This site on a TIGR03792 family protein asks a binder to cover a hydrophobic pocket between helices and strands while satisfying the acidic side chains and backbone groups around it. All structures and binding outcomes here are computed predictions, and none comes from an experiment.

Target sequence: MSDGFRYTSDERLPVEVLVFDVAPEHVAEFLTVDHEVWTLGEAFIDGADHIPFLSKEVWLDDAHPGRITLTFVWESLDSWQQVGETTLQEALQARFDERFTHPVTLVRAYHEDSNYGIHRWSRFERTD

Starting minibinder, 84 residues: SAEELRRFLRRVLEEPLGEEEFVSLYALRMAVKTLENLMELLRERRGLSEEEARERVREIAREAGGSFRRKIELVNEAIAEARR

The two are predicted to dock like this:
């Protein structure tokens, strides 16, 4: 009987937010390489049954050309930590570095931790 | 060497993290690149020797008190200062 929406609450899903700066002329290249290497590489791990994150969004800010925000909602901390295994991550970073050769600055990071964890408590979304 | 410097910077970022801290490798590897930028600025614009620049990076990490988020904040403040 939903009227075109879904609301969930009282959740504690791990969130990862990374904010980067690159030269504005290299943003399109960054977005392509991030998607083809990191997004797809973390989504479709060989031998895995499902994507370990519920969503990944990439935001741009017209007031700050060259600034790129990545947001993830992971299905669980365990799933995120398993994707973080060194061999996979090293391979993904090497592929990224080969394709994106321009400077990148990590401006800000928010991630789940024991003291200041950021997590998704609720989501209200349109379904139609 | 560039490889040795990257290992040093990674160690500074990983230590001393809190016992229950988790940092994604994507964030960690990009943070290493960010510290490489700071090292270059300290040496080229502020005239620090490599040893002096490494010590400055260690000081920043100690001030952060084991928080990766705070390390990133302080590193970016130092980058802004080195550019002025």
């Amino acid at each position: 009987m939903s009227d075109g929406f879904r609301y969930t609450s009282d959740e504690r899903l791990p969130v990862e937010v990374l904010v980067f700066d690159v030269a504005p002329e290299h943003v399109a290249e960054f977005l392509t390489v991030d998607h083809e290497v990191w997004t797809l590489g973390e989504a479709f791990i060989d031998g895995a049954d499902h994507i370990p994150f519920l969503s990944k969004e990439v935001w741009l800010d017209d007031a700050h050309p060259g600034r790129i925000t990545l947001t993830f909602v992971w299905e669980s901390l365990d799933s995120w930590q398993q994707v973080g295994e060194t061999t996979l991550q090293e391979a993904l970073q090497a592929r990224f570095d080969e394709r994106f050769t321009h400077p990148v600055t990590l401006v800000r990071a928010y991630h789940e931790d024991s003291n200041y964890g950021i997590h998704r408590w609720s989501r209200f979304e349109r379904t139609d | 060497s560039a490889e040795e410097l990257r290992r040093f910077l990674r160690r500074v970022l990983e230590e001393p993290l809190g016992e229950e801290e988790f940092v994604s490798l994507y964030a960690l590897r990009m943070a290493v690149k960010t510290l490489e930028n700071l090292m270059e600025l300290l040496r080229e614009r502020r005239g620090l020797s490599e040893e002096e620049a490494r010590e400055r990076v260690r000081e920043i990490a100690r001030e952060a008190g084991g928080s990766f988020r705070r390390k990133i904040e302080l590193v970016n403040e130092a980058i802004a200062e080195a550019r002025r």

The binder's second helix sets Tyr26, Ala27 and Met30 against the pocket, which includes target Leu18, Phe20 and Trp38. The preceding loop meets target Trp80, and the fourth helix lies along target residues 106 to 111. Each variant is made from the working design, the best so far, and compared with it.

## Variant 1: R29K and E73P

Binder Arg29 rests against target Gln93, while Glu73 grazes target Arg108. With R29K and E73P, predicted affinity decreases sharply. Lys29 keeps the Gln93 contact and forms a salt bridge with target Asp97, but the fourth helix loses packing against target Ala109 and a hydrogen bond to the Val107 backbone. Proline, which lacks a backbone amide hydrogen, probably disturbs that helix.

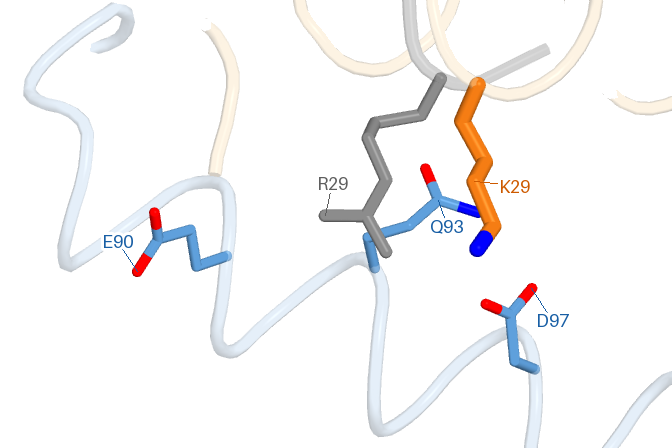
R29K near target Glu90, Gln93 and Asp97, with the old side chain gray, the new one orange and target residues blue. Each close-up shows one of several predicted models, with close polar atoms joined by dashes; the description keeps to bonds found in a majority of the models.

## Variant 2: A31V and K33Y

A31V enlarges a binder residue that brushes target Leu106, and K33Y replaces the lysine paired with target Asp97. The variant is far inferior by the score. It cannot be placed reliably on the target, so crowding and loss of the charge pair are only possible explanations.

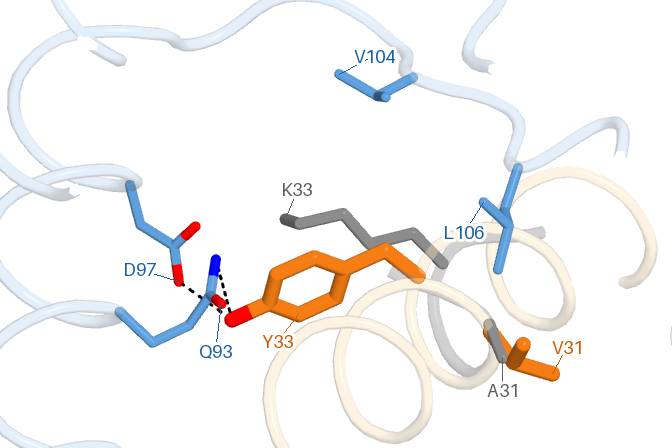
K33Y and A31V with target Gln93, Asp97, Val104 and Leu106.

## Variant 3: F22E and L25F

Binder Phe22 lies against target Trp80 and Gln81, and Leu25 against target Gln89. With F22E and L25F, the design is predicted to bind much worse. Glu22 retains Trp80 and a backbone hydrogen bond to target His111 but loses Gln81, while Phe25 adds contact with target Glu90. A carboxylate may be a poor substitute for the ring, although bulk at position 25 could also contribute.

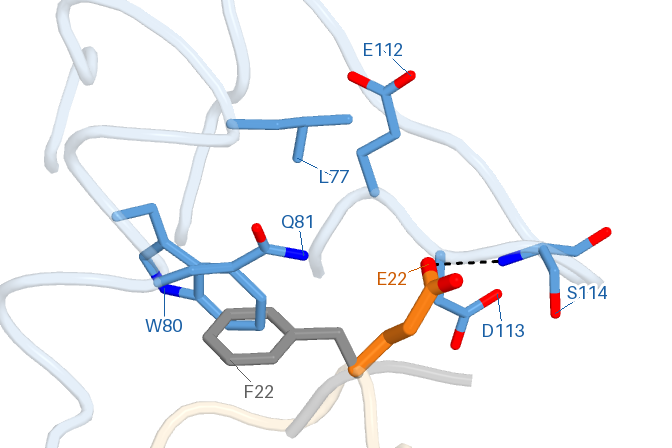
F22E with target residues including Leu77, Trp80 and Gln81.

## Variant 4: E20S and R43K

E20S changes a binder loop residue that skims target Ser114, and R43K a helix residue with no lasting target contact. Predicted affinity is essentially unchanged, and neither replacement is kept. Ser20 and Lys43 are as peripheral as their predecessors, which probably explains the tolerance.

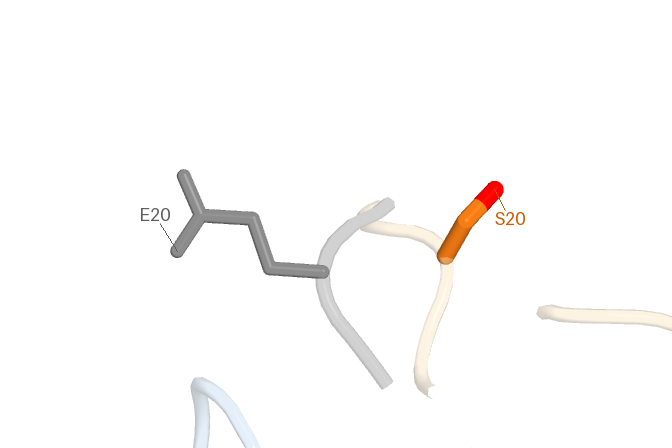
E20S, with the old binder laid onto the new pose and no target residue close enough to draw.

## Variant 5: R29K and E73Y

R29K returns beside target Gln93, now with E73Y at the binder position that grazes target Arg108. The variant is about level by the score and is not adopted. Lys29 holds Gln93, and Tyr73 settles against Arg108 without evident benefit. Since lysine is tolerated here, proline is the likely cause of the loss in variant 1.

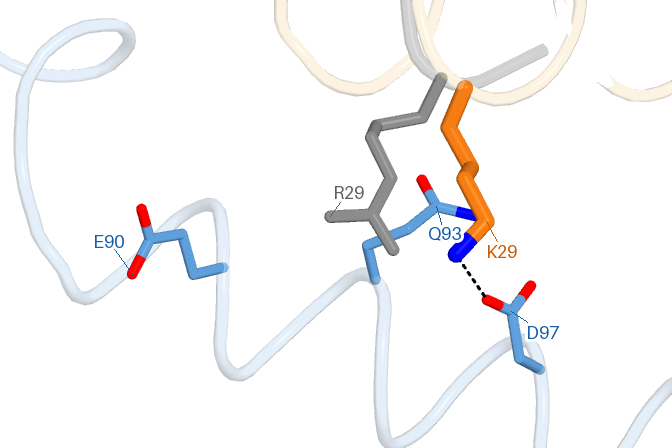
R29K with target Glu90, Gln93 and Asp97.

## Variant 6: S24R and Y26H

Binder Ser24 hydrogen-bonds to target Glu16 and touches Trp80. Binder Tyr26 nestles among target Leu18, Phe20, Trp38 and Leu70 and hydrogen-bonds to Asp34. S24R and Y26H together decrease predicted affinity. Arg24 gains salt bridges to target Glu16 and Glu42, and His26 bonds to Gln89 and Gln93 but keeps only Trp38 of the tyrosine's partners. The new polar contacts apparently cannot repay the lost pocket packing.

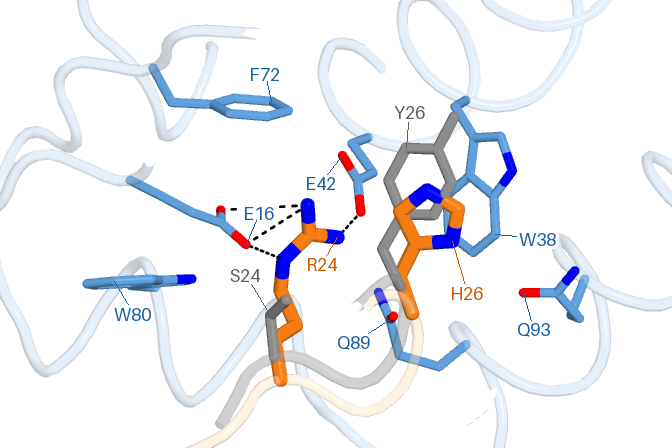
Y26H and S24R with target residues including Glu16, Trp38, Glu42 and Gln93.

## Variant 7: L25R and F68Y

L25R adds a charge where binder Leu25 meets target Gln89, and F68Y adds a hydroxyl to the ring covering target Leu106, Ala109 and His111. Binding is predicted to be far worse. Arg25 extends to target Gly84, while Tyr68 only skims the ring's former partners. Either looser fourth-helix packing or the long side chain at 25 could be responsible.

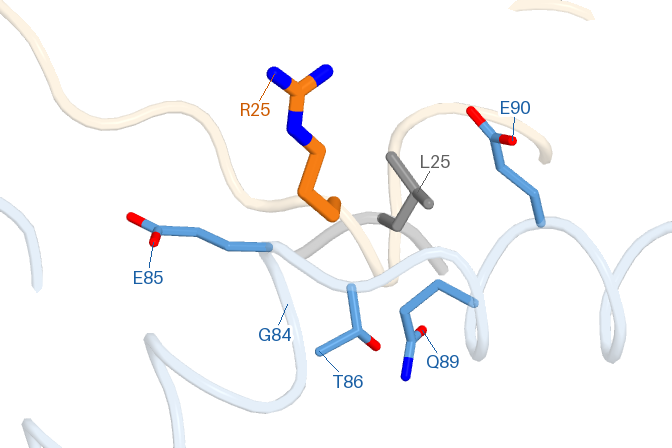
L25R with target residues including Gly84, Gln89 and Glu90.

## Variant 8: S24N and T34Y

S24N alters the binder serine bonded to target Glu16. T34Y replaces a threonine that touches target Thr105 and hydrogen-bonds to the Leu106 backbone. Predicted affinity decreases greatly, and no dependable binding geometry emerges. The small hydroxyl-bearing residues may fit where larger ones cannot, but there are no contacts to confirm this.

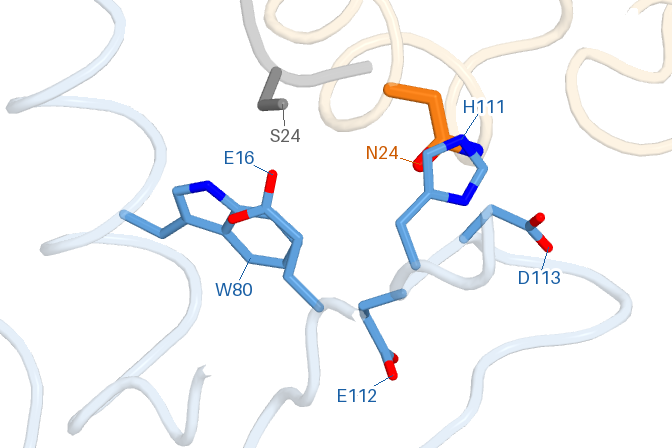
S24N laid onto the earlier design's pose, near target Glu16, Trp80 and His111.

## Variant 9: L25G and E40R

L25G removes the binder side chain lying against target Gln89, and E40R reverses a charge that has no stable target partner. This variant is superior by the score and becomes the working design. Gly25 and Arg40 only brush target Gln89 and Pro103, respectively, but binder Arg29 now leans on Gln89 and Lys33 on target Val104. Removing leucine may let the helix settle better, and arginine may suit the acidic target; their contributions are not separated.

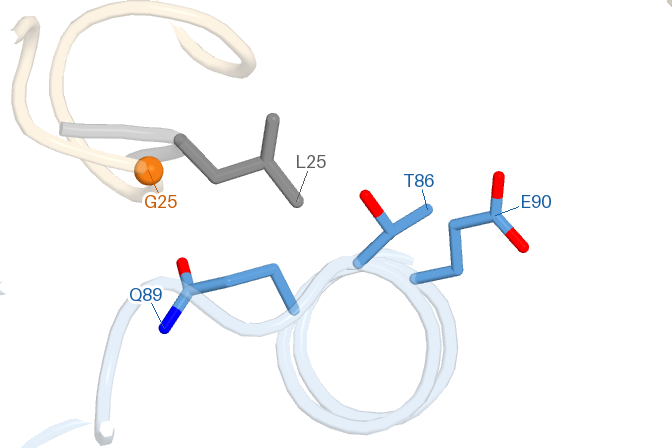
L25G with target Thr86, Gln89 and Glu90.

## Variant 10: S24L and G25Q

S24L removes the binder hydroxyl bonded to target Glu16, and G25Q restores a side chain beside target Gln89. The pair is predicted to bind much worse than the working design. Leu24 contacts target Trp80 and His111, and Gln25 contacts Gly84 and Gln89, but binder Phe22 loses its packing against Trp80 and Gln81. Added bulk at this junction plausibly displaces the loop.

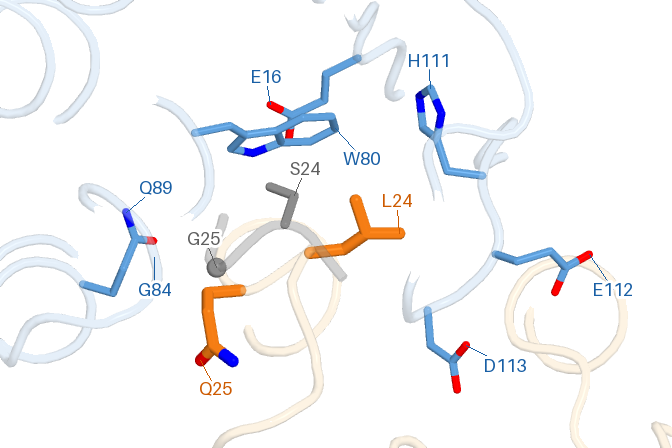
S24L and G25Q with target residues including Glu16, Trp80, Gly84 and Gln89.

## Variant 11: E21H and R69E

In the working design, binder Glu21 sits against target Asp113, and Arg69 forms a salt bridge with target Glu112. With E21H and R69E, predicted affinity increases, and both replacements are carried forward. His21 makes only glancing contact with Asp113 and Ser114. Glu69 lies against target Ala109 and Tyr110 and hydrogen-bonds to the His111 backbone. The gain may reflect this fit along the strand, relief of repulsion near Asp113, or both.

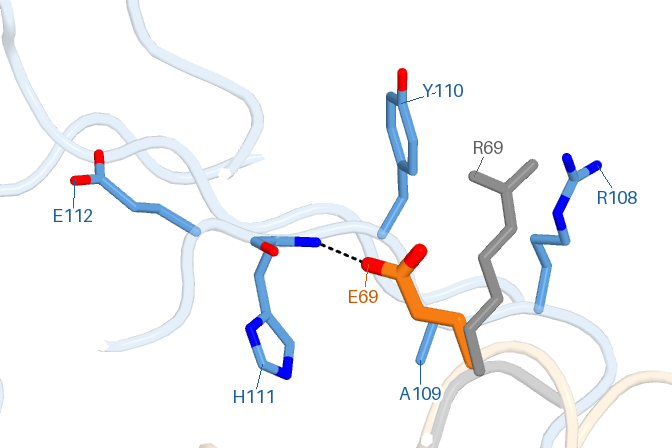
R69E with target Arg108, Ala109, Tyr110, His111 and Glu112.

## Variant 12: F22L and K33S

F22L removes the binder ring against target Trp80 and Gln81, while K33S shortens the residue that pairs with target Asp97 and touches Val104. The result is inferior by the score. Leu22 keeps only Trp80, and Ser33 bonds to the Val104 backbone. Binder Arg29 takes over Asp97, but Arg10 loses a salt bridge to target Glu90. The substitute contacts seem insufficient to offset the losses.

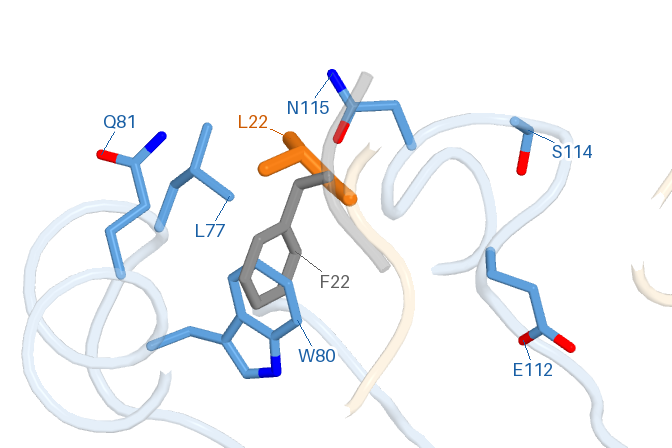
F22L with target residues including Leu77, Trp80 and Gln81.

## Variant 13: R10K and H21Y

Binder Arg10 pairs with target Glu90, and His21 skims target Asp113 and Ser114. R10K with H21Y is predicted to bind about equally well, so the working design stays. Lys10 has no steady partner, but binder Arg29 picks up Glu90 and Tyr21 rests on target Glu112. These exchanges may roughly cancel.

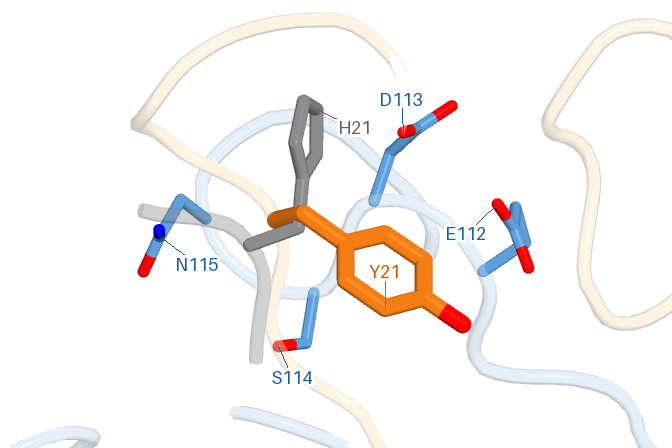
H21Y with target Glu112, Asp113, Ser114 and Asn115.

## Variant 14: A27W and K33I

A27W puts a large ring where the binder's methyl group meets target Leu18, and K33I removes the charge facing target Asp97. Predicted affinity decreases steeply, with no trustworthy placement of the binder. Tryptophan probably overfills the space, though losing the salt bridge may matter too.

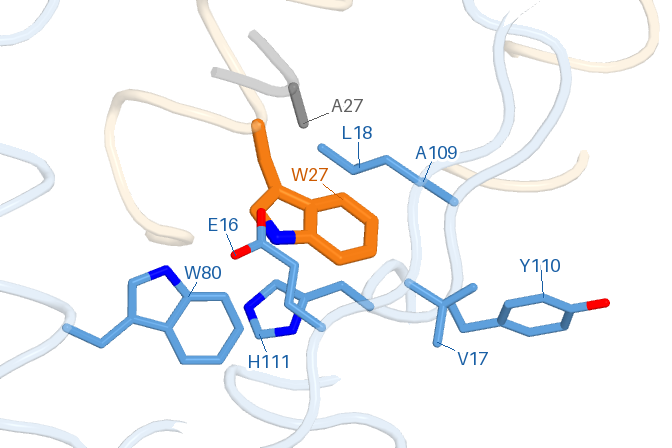
A27W with target residues including Glu16, Leu18, Trp80 and Ala109.

## Variant 15: Y26S and F68L

Y26S and F68L remove two binder rings, one in the pocket bonded to target Asp34 and one against target Ala109. By the score, this variant is greatly inferior. Ser26 and Leu68 make only faint contacts, while binder Ala27 loses target Leu18 and Met30 loses Phe96. Binder Arg29 reaches target Trp38, but the underfilled pocket is a likely cost, consistent with variant 6.

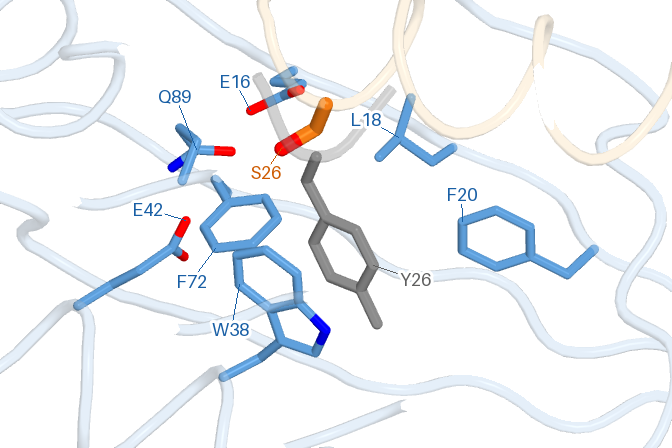
Y26S with target residues including Leu18, Phe20, Trp38 and Gln89.

## Variant 16: A31N and K33E

A31N enlarges the binder alanine near target Leu106, and K33E reverses the charge paired with target Asp97. The design is predicted to bind far worse. Asn31 gains packing against Leu106, but Glu33 puts one carboxylate near another, and binder Arg10 loses target Glu90. Repulsion from Asp97 is a plausible cause, although the asparagine is not tested alone.

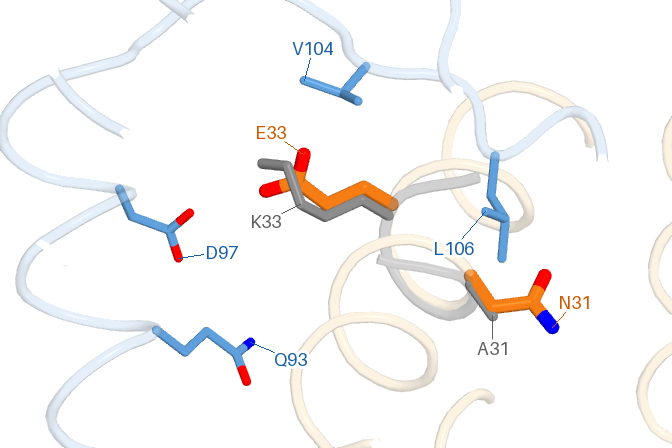
K33E and A31N with target Gln93, Asp97, Val104 and Leu106.

## Variant 17: F22L and F68Y

Binder Phe22 covers target Trp80 and Gln81, and Phe68 touches target Ala109. Combining F22L with F68Y decreases predicted affinity. Tyr68 retains Ala109 and adds a backbone hydrogen bond with target Asp113, whereas Leu22 again loses Gln81. The parallel with variant 12 suggests that position 22 benefits from its ring, though Tyr68 may share the cost.

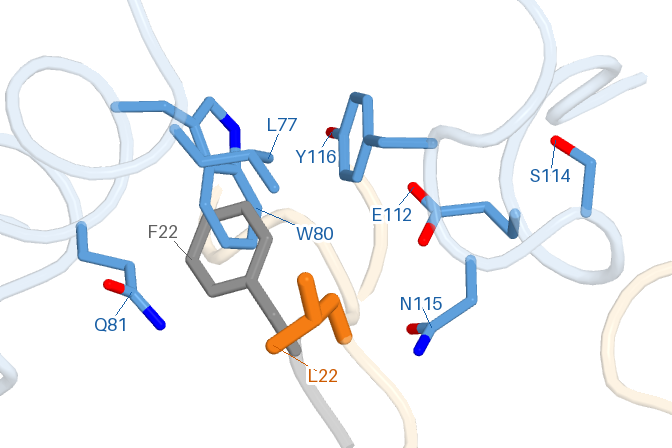
F22L with target residues including Trp80, Gln81 and Tyr116.

## Variant 18: M30N and E73Y

M30N replaces the binder methionine lodged among target Phe20, Phe96 and Val104, and E73Y changes a residue now without a steady partner. Binding is predicted to be worse. Asn30 keeps Phe20 and bonds to target Gln93 but gives up Phe96 and Val104, while Tyr73 stays unengaged. Binder Glu69 also loses its bond to target His111. Because E73Y is tolerated in variant 5, reduced hydrophobic packing at 30 is the likelier cause.

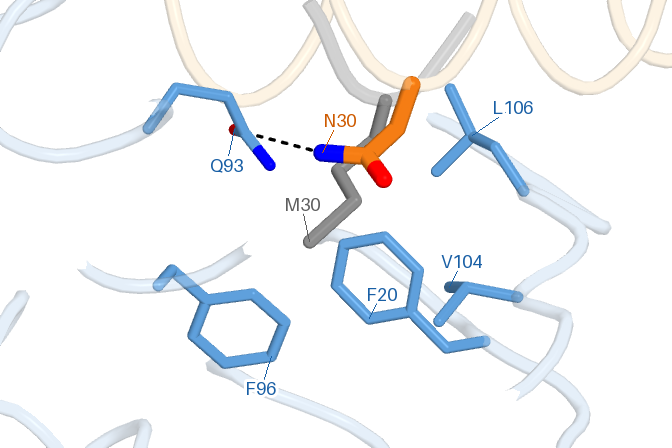
M30N with target Phe20, Gln93, Phe96, Val104 and Leu106.

## The resulting design

The best design overall is variant 11, carrying E21H, L25G, E40R and R69E. It is predicted to bind far better than the start, and its interface is modelled with confidence.

Final sequence: SAEELRRFLRRVLEEPLGEEHFVSGYALRMAVKTLENLMRLLRERRGLSEEEARERVREIAREAGGSFERKIELVNEAIAEARR

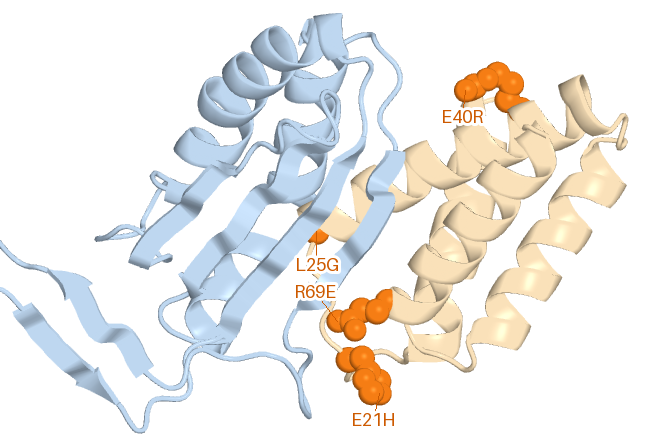
The whole final complex, with the target pale blue, the binder pale orange and side chains that differ from the start as orange spheres.

## What the target wants

The predictions favor a hydrophobic center with well-placed polar groups, though paired replacements make each position's role an inference. Binder position 26 suits tyrosine, which fills the pocket and reaches target Asp34. Position 30 suits a long nonpolar side chain, and position 22 an aromatic ring against target Trp80 and Gln81. A positive residue at 33 complements target Asp97; every variant lacking that lysine is predicted to bind worse.

Along the target strand, the favored design bonds to backbone groups through binder Thr34, Asn37, Glu69 and Asn76, with Phe68 and Ile72 supplying packing. Binder positions 10, 20, 21, 43 and 73 appear more forgiving, as does lysine at 29.

The predictions also favor small binder residues around the center: serine at 24, glycine at 25, and alanine at 27 and 31. They argue against bulk at those positions or at 34, proline in the fourth helix, an acid facing target Asp97, and trading pocket packing for extra polar contacts.